# A minibinder against a bacterial DUF1330 domain-containing protein

The target, a bacterial DUF1330 domain-containing protein: MPNDSRPKGYWVAHVDVHDMERYKDYINANGPVFAEYDARFLVRGGGREVREGQFRSRTVVIEFKDFETAKACYDSMAYQDAKALRDPVSAGDMQIIEGYGE

The starting 79-residue minibinder: EELIIIQDDYKNPENKEVVKELFRLLKEGKVKVITEKGVLIFIWRSEEGIVVLIRGKNVKEFYEKNKDEILKAVRKALQ

The predicted pose of the binder on its target:
């Protein structure tokens, strides 16, 4: 029988927030966008311990139903608007990766 | 002051350059933005009056349902 599950898509980000009050504008703007794409936070700035290497202080991992959906969310005009609100008040590295699927 | 409402539902490519400029002016403090339910509301003064550009996927429905709240928020943002 065909396997209907695809590998998930993920955003993996490491972010320093320079102005949390202004960063909340981004959070308010991005919530409805993530909801539209059925995104699920797996990690949202929780506690962490750095064992090797260097990472900005806040880690975010967001799961999407597949790689194409994760890319579509990022490329959407609604998300790019939200991103424009966070860019002046944060610094981060972010990648979109395909999960280890079946 | 006259109030000028512009709605942008992402379907007009001509607005792309206007929106870029609005984000630049936002960084300079010359434009204000309010975020609400996935909608961005840009507010600034022009020679013709106060301009309110409302940008979102369902902006027409959003404006119709929330007009009074939007106008109140605009007046507050200009104080």
């Amino acid at each position: 029988m065909p396997n209907d599950s695809r590998p998930k898509g993920y955003w993996v980000a490491h972010v320093d927030v320079h102005d949390m009050e202004r960063y909340k504008d981004y959070i308010n703007a991005n919530g409805p966008v993530f909801a539209e794409y059925d995104a699920r936070f797996l990690v949202r700035g929780g506690g962490r311990e750095v064992r090797e290497g260097q990472f900005r202080s806040r880690t975010v991992v967001i799961e999407f139903k597949d790689f194409e959906t994760a890319k579509a969310c990022y490329d959407s005009m609604a998300y790019q608007d939200a991103k424009a609100l966070r860019d002046p008040v944060s610094a981060g590295d972010m990648q979109i990766i395909e999960g280890y699927g079946e | 002051e006259e109030l000028i409402i512009i709605q942008d539902d992402y379907k007009n490519p001509e607005n792309k350059e206007v929106v870029k400029e609005l984000f630049r002016l936002l960084k300079e403090g010359k434009v204000k933005v309010i975020t609400e339910k996935g909608v961005l509301i840009f507010i600034w003064r022009s020679e013709e009056g106060i301009v309110v550009l409302i940008r979102g996927k369902n902006v027409k429905e959003f404006y119709e349902k929330n007009k009074d709240e939007i106008l109140k928020a605009v007046r507050k943002a200009l104080q």

The site lay mostly on target helices. Binder Tyr10, Phe23, Leu40 and Arg55 gathered around target Asp81, while binder Lys27 reached target Pro88 and binder Lys57 paired with target Glu36. All structures and binding outcomes here were computed, and none was measured. Each mutant was built on the parent, the best design up to that point, and mutations always refer to the binder.

## Asp81 and the rim of the site

The first mutant combined Tyr10→Lys and Leu40→Val. Tyr10 had rested on target Met77 and Ala78 and hydrogen-bonded to Asp81, which Leu40 also touched. The changes seemed to hurt predicted binding. No reliable pose emerged, perhaps because both removed bulk around Asp81.

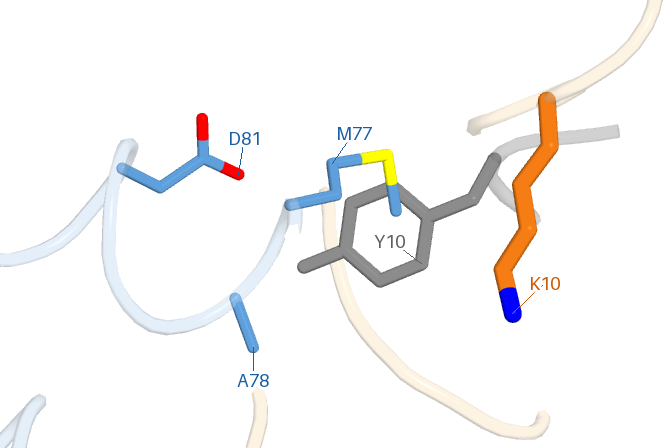
Tyr10→Lys beside target Met77, Ala78 and Asp81, with the old side chain gray, the new one orange and target residues blue. Only one of the repeated predictions is pictured each time, with dashes for its possible hydrogen bonds; the text counts only contacts that most of the models share.

Lys27→Ile and Lys57→Tyr replaced the lysines at target Pro88 and Glu36. This mutant was predicted to bind far better, and it became the parent. Ile27 stayed on Pro88, while Tyr57 spread over target Pro32, Val33, Glu36 and Ala78. Elsewhere, binder Tyr10 packed against target Asp81, Pro13 reached target Met77, and Thr35 hydrogen-bonded to target Asp25. A broad ring may suit this largely nonpolar patch better than a salt bridge, though the mutations were not separated.

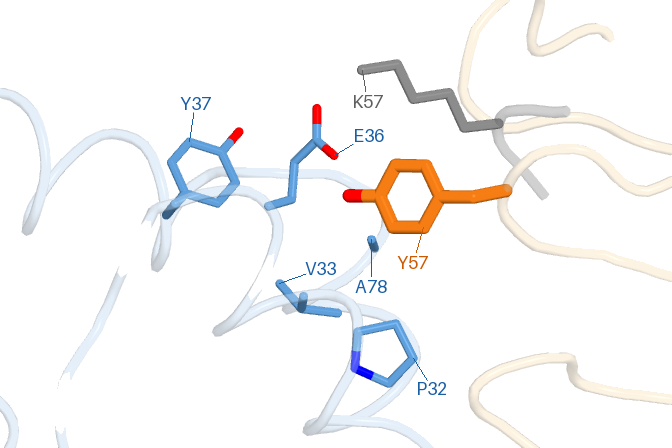
Lys57→Tyr with target Pro32, Val33, Glu36, Tyr37 and Ala78.

Tyr10→Met and Ile27→Tyr altered the contacts with target Met77, Ala78 and Asp81 and with target Pro88. The way I see it, the pair was a large loss for predicted binding. The complex could not be modelled confidently. Methionine lacks both ring and hydroxyl, but Tyr27 may have contributed.

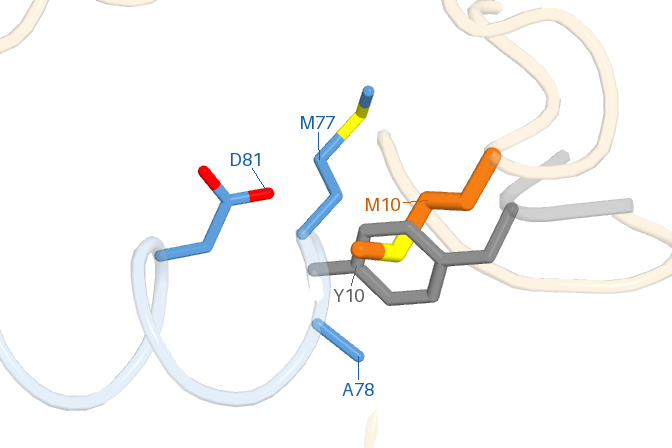
Tyr10→Met near target Met77, Ala78 and Asp81.

Tyr10→Ser and Ile27→Ala shrank the side chains at those same two contacts. The changes seemed to hurt badly in the prediction, leaving no dependable pose. Serine keeps a hydroxyl, but probably cannot carry it as far as target Asp81.

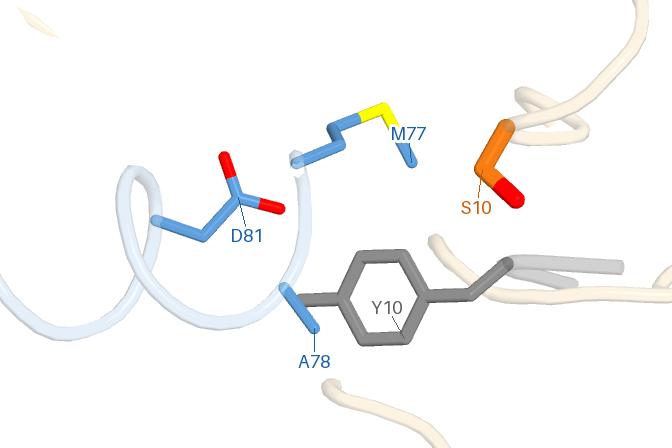
Tyr10→Ser near target Met77, Ala78 and Asp81.

Val19→Glu and Val33→Glu replaced binder valines that only grazed the target, the former at Asp81 and the latter at Arg22, Asp25 and Leu85. Computed binding fell far below the parent's, without a trustworthy pose. Placing carboxylates near two aspartates may have been repulsive, or the valines may have supported the binder's fold.

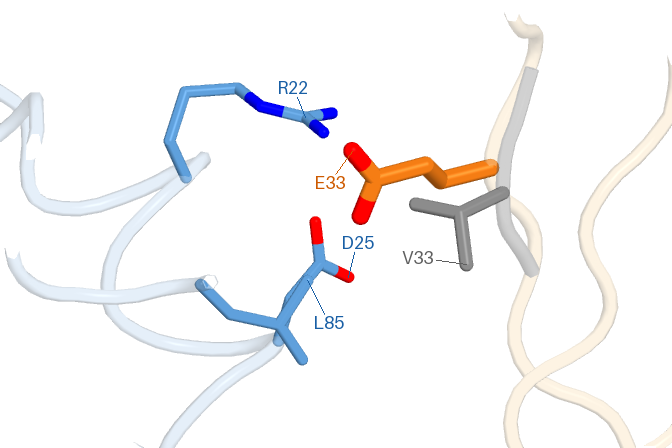
Val33→Glu laid onto the earlier design's pose, with target Arg22, Asp25 and Leu85.

Tyr10→Leu and Arg55→Gln changed two residues that touched target Met77 and held Asp81, by a hydrogen bond and a salt bridge respectively. I read this as a large loss in predicted binding. No convincing pose formed, plausibly because the carboxylate lost two polar partners at once.

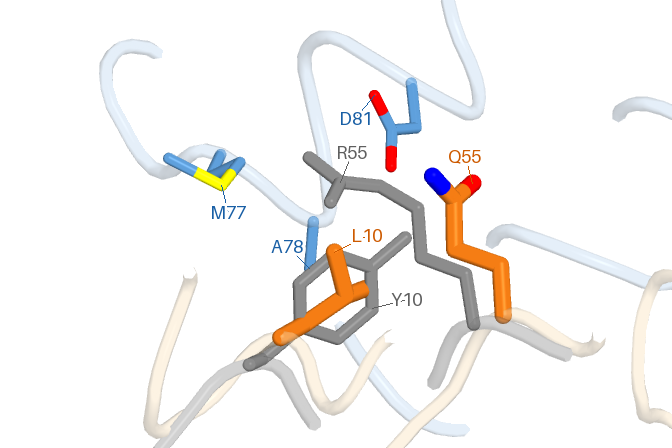
Tyr10→Leu and Arg55→Gln laid onto the earlier design's pose, with target Met77, Ala78 and Asp81.

Ile27→Lys restored the original residue where isoleucine had touched target Pro88, and Lys67→Arg changed one with no steady target contact. The pair seemed to help predicted binding and was carried forward. Neither new side chain held a contact, and binder Phe23 lost target Leu85, so the contacts did not explain the gain. The Pro88 contact did appear dispensable.

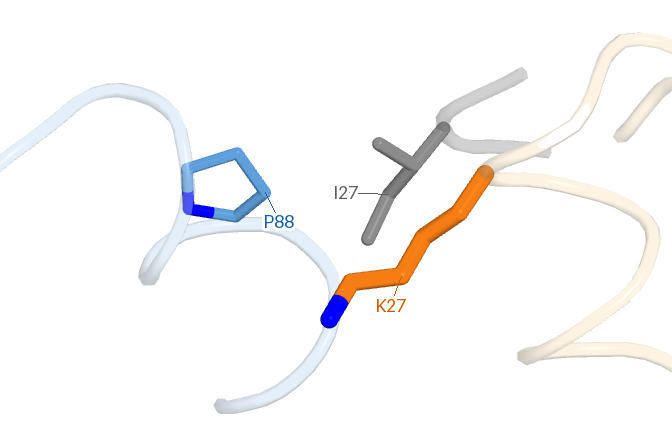
Ile27→Lys near target Pro88.

## The Met77 face and Glu36

Tyr10→Arg came with Lys16→Pro. Both old residues had touched target Met77, and the tyrosine also Ala78 and Asp81. The mutant was expected to bind worse than the parent. Arg10 kept Met77 and Ala78 and made a salt bridge to Asp81, but Pro16 lost contact and binder Thr35 left target Asp25 for Asn28. Arginine may be an imperfect substitute for the ring, or proline may have distorted the loop.

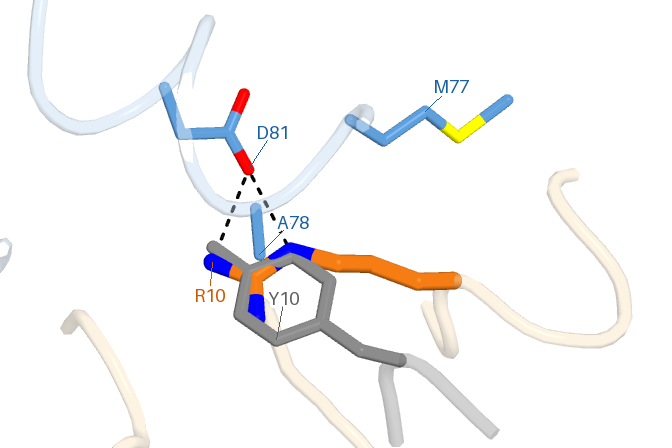
Tyr10→Arg with target Met77, Ala78 and Asp81.

Val19→Tyr and Arg55→Lys replaced a valine brushing target Asp81 and an arginine that paired with it while lying on target Met77. To my eye, this was a loss for modelled binding. Tyr19 found no steady contact. Lys55 kept the salt bridge but lost Met77, as did binder Pro13 and Lys16. Arginine's flat guanidinium may supply packing as well as charge, though Tyr19 could have been the cause.

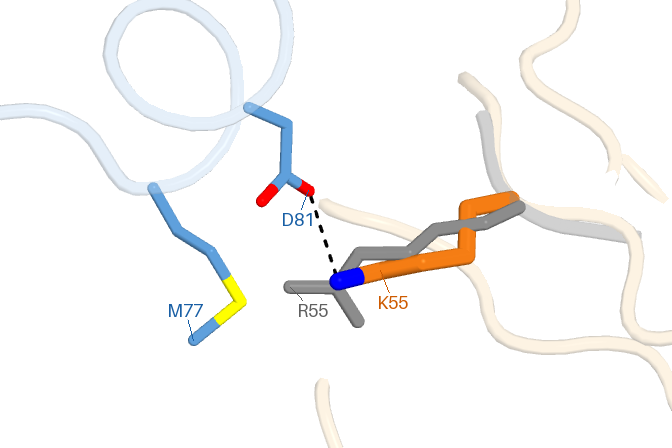
Arg55→Lys with target Met77 and Asp81.

Glu48→Lys changed a residue with no stable target contact, and Tyr57→Lys removed the ring from target Pro32, Val33, Glu36 and Ala78. The changes seemed to weaken predicted binding. Lys48 made no contact either. Lys57 regained its salt bridge to Glu36, but binder Tyr10 lost its hold on target Asp81, suggesting that Tyr57 helped seat the rest of the interface.

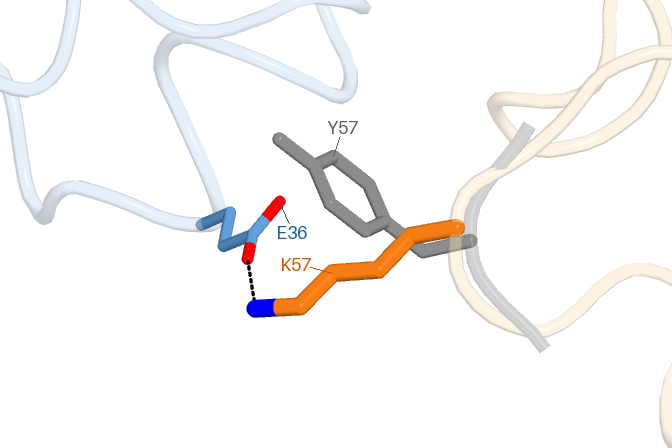
Tyr57→Lys beside target Glu36, with the old binder laid onto the new pose.

Glu1→Gly, at a terminus with no steady contact, accompanied Tyr10→Ser at target Met77, Ala78 and Asp81. The prediction was far worse than the parent's, with no credible pose. Serine had now fared this way with two different partners, making the missing tyrosine the likelier cause.

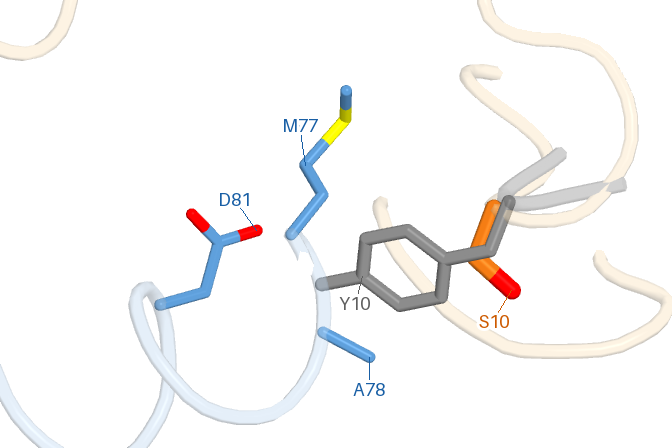
Tyr10→Ser laid onto the earlier design's pose, with target Met77, Ala78 and Asp81.

Val33→Ile enlarged a binder residue on target Leu85, while Tyr57→Asp replaced the ring on the patch around target Glu36. As I see it, predicted binding suffered a large loss. Ile33 stayed on Leu85, but Asp57 gave up the packing and brought its negative charge close to Glu36. Repulsion probably played a part, although the isoleucine could not be cleared.

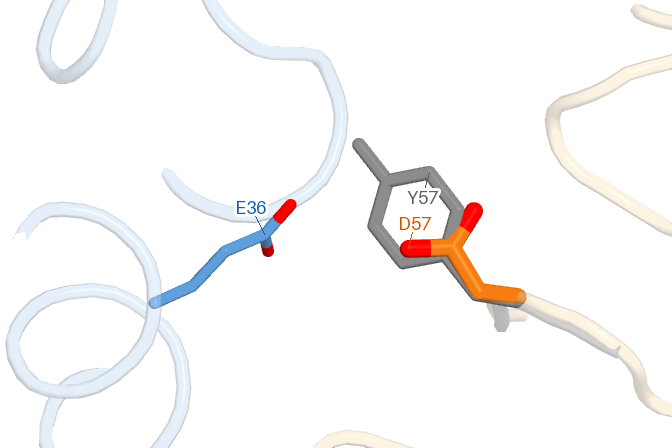
Tyr57→Asp beside target Glu36, with the old binder laid onto the new pose.

Tyr10→Phe and Tyr57→Lys altered the tyrosines at target Asp81 and Glu36. The changes seemed to hurt modelled binding severely. Phe10 remained on target Met77 and Ala78 but lost Asp81, and Lys57 made only its salt bridge. The drop exceeded that of the earlier Tyr57→Lys mutant, hinting that Tyr10's hydroxyl mattered.

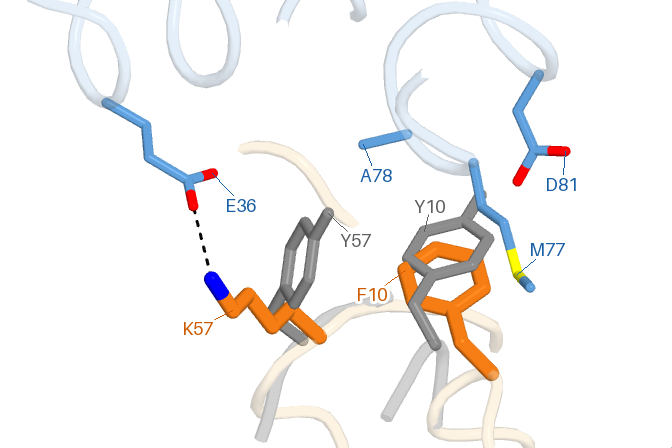
Tyr10→Phe and Tyr57→Lys with target Glu36, Met77, Ala78 and Asp81, the old binder laid onto the new pose.

## Around Asp25, Asp81 and Leu85

Leu26→Ile changed a residue that just skimmed target Leu85, and Thr35→Ile one that hydrogen-bonded to target Asp25 and Asn28. The mutant was predicted to bind better and became the parent. Ile26 settled on target Ala84 and Leu85, and Ile35 lay along Asp25, Asn28 and Ala29. Binder Val33 gained Asp25, while Tyr57 lost target Pro32 and Ala78. The added nonpolar packing apparently outweighed the lost hydrogen bonds, though neither isoleucine could be credited alone.

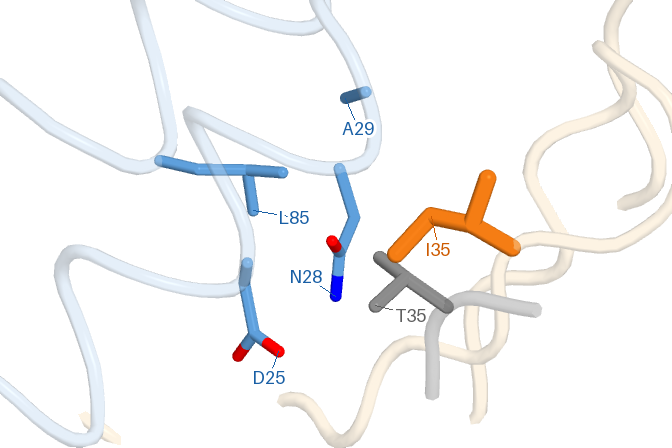
Thr35→Ile with target Asp25, Asn28, Ala29 and Leu85.

Tyr10→Phe removed the hydroxyl bonded to target Asp81, and Val33→Ile enlarged the binder valine on target Asp25 and Leu85. I took this as a large loss for computed binding. Phe10 kept only target Met77 and Ala78, and Ile33 only Leu85, although binder Phe42 now reached Asp81. Each mutation had already appeared in a much weaker prediction, so either the missing hydroxyl or the extra methyl could have been responsible.

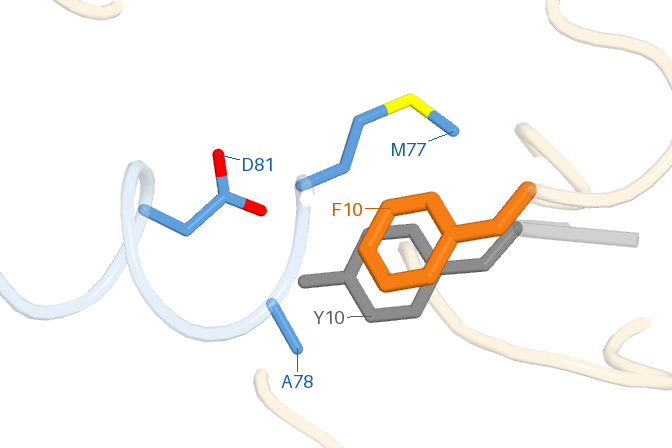
Tyr10→Phe with target Met77, Ala78 and Asp81.

Phe23→Arg replaced a ring on target Asp81 and Ala84, and Ile35→His the side chain along target Asp25, Asn28 and Ala29. The changes seemed to hurt in the prediction. Arg23 kept Ala84 and formed a salt bridge with Asp81, while His35 shifted to Asn28 and Pro32. Asp81 already had polar partners, so another may not have repaid the lost nonpolar packing.

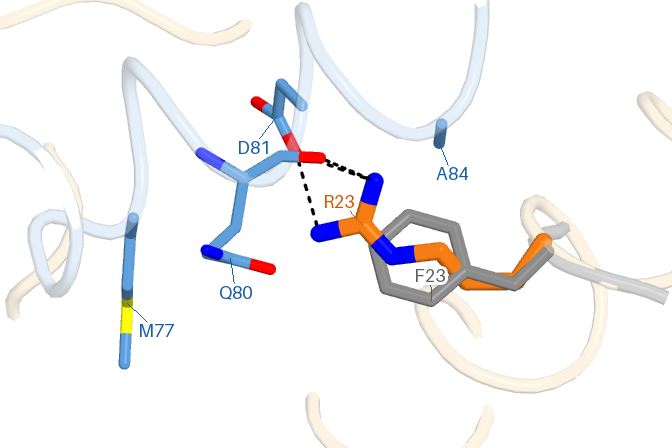
Phe23→Arg with target Met77, Gln80, Asp81 and Ala84.

Gly29→Met changed a binder loop residue in glancing contact with target Arg22, and Val33→His the valine on target Asp25 and Leu85. Predicted binding was far worse than the parent's. Met29 still only grazed Arg22, and His33 kept both contacts while adding a hydrogen bond to Asp25. The contacts did not explain the drop, which may have reflected crowding or the loss of a flexible glycine.

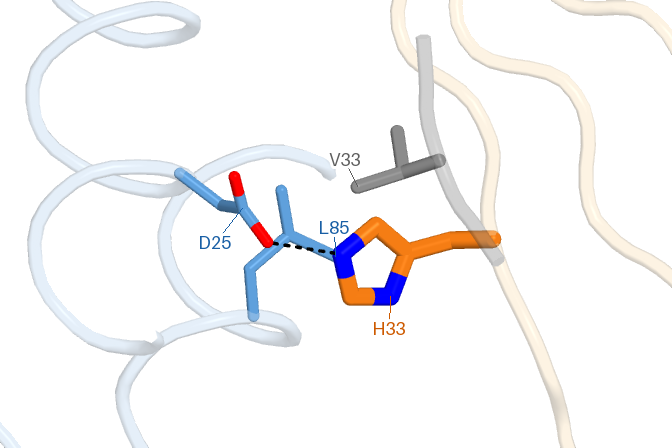
Val33→His with target Asp25 and Leu85.

## The whole interface

The best design carried Leu26→Ile, Thr35→Ile, Lys57→Tyr and Lys67→Arg. It had a confidently modelled interface and was predicted to bind far better than the starting design.

Its sequence: EELIIIQDDYKNPENKEVVKELFRLIKEGKVKVIIEKGVLIFIWRSEEGIVVLIRGYNVKEFYEKNRDEILKAVRKALQ

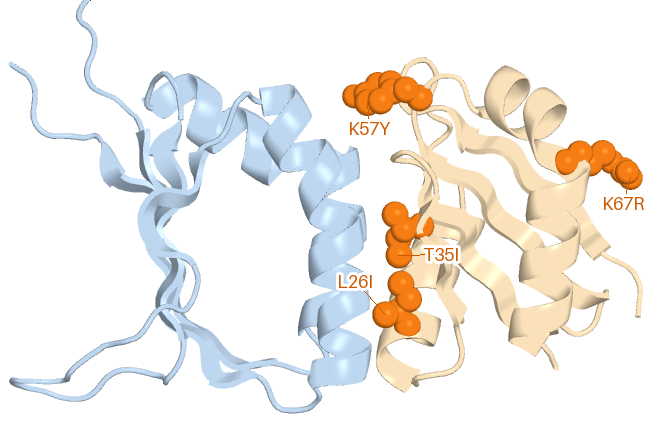
The final complex, with the target pale blue, the binder pale orange and side chains that differ from the start as orange spheres.

The predictions favored a binder built around target Asp81, with Tyr10 supplying a hydrogen bond, Arg55 a salt bridge, and Phe23 and Leu40 nonpolar packing. Position 10 appeared to need both a hydroxyl and a ring to cover target Met77 and Ala78. Beside this center, they favored branched nonpolar side chains: Ile26 on target Ala84 and Leu85, Val33 on target Asp25 and Leu85, and Ile35 along the target helix from Asp25 to Ala29. At position 57, tyrosine against target Glu36 was preferred to either charge tried.

Since mutations always came in pairs, these preferences remain inferences. The predictions argued against replacing Tyr10, enlarging binder Val33, placing acidic residues near the target's carboxylates, and giving up an aromatic ring for a salt bridge.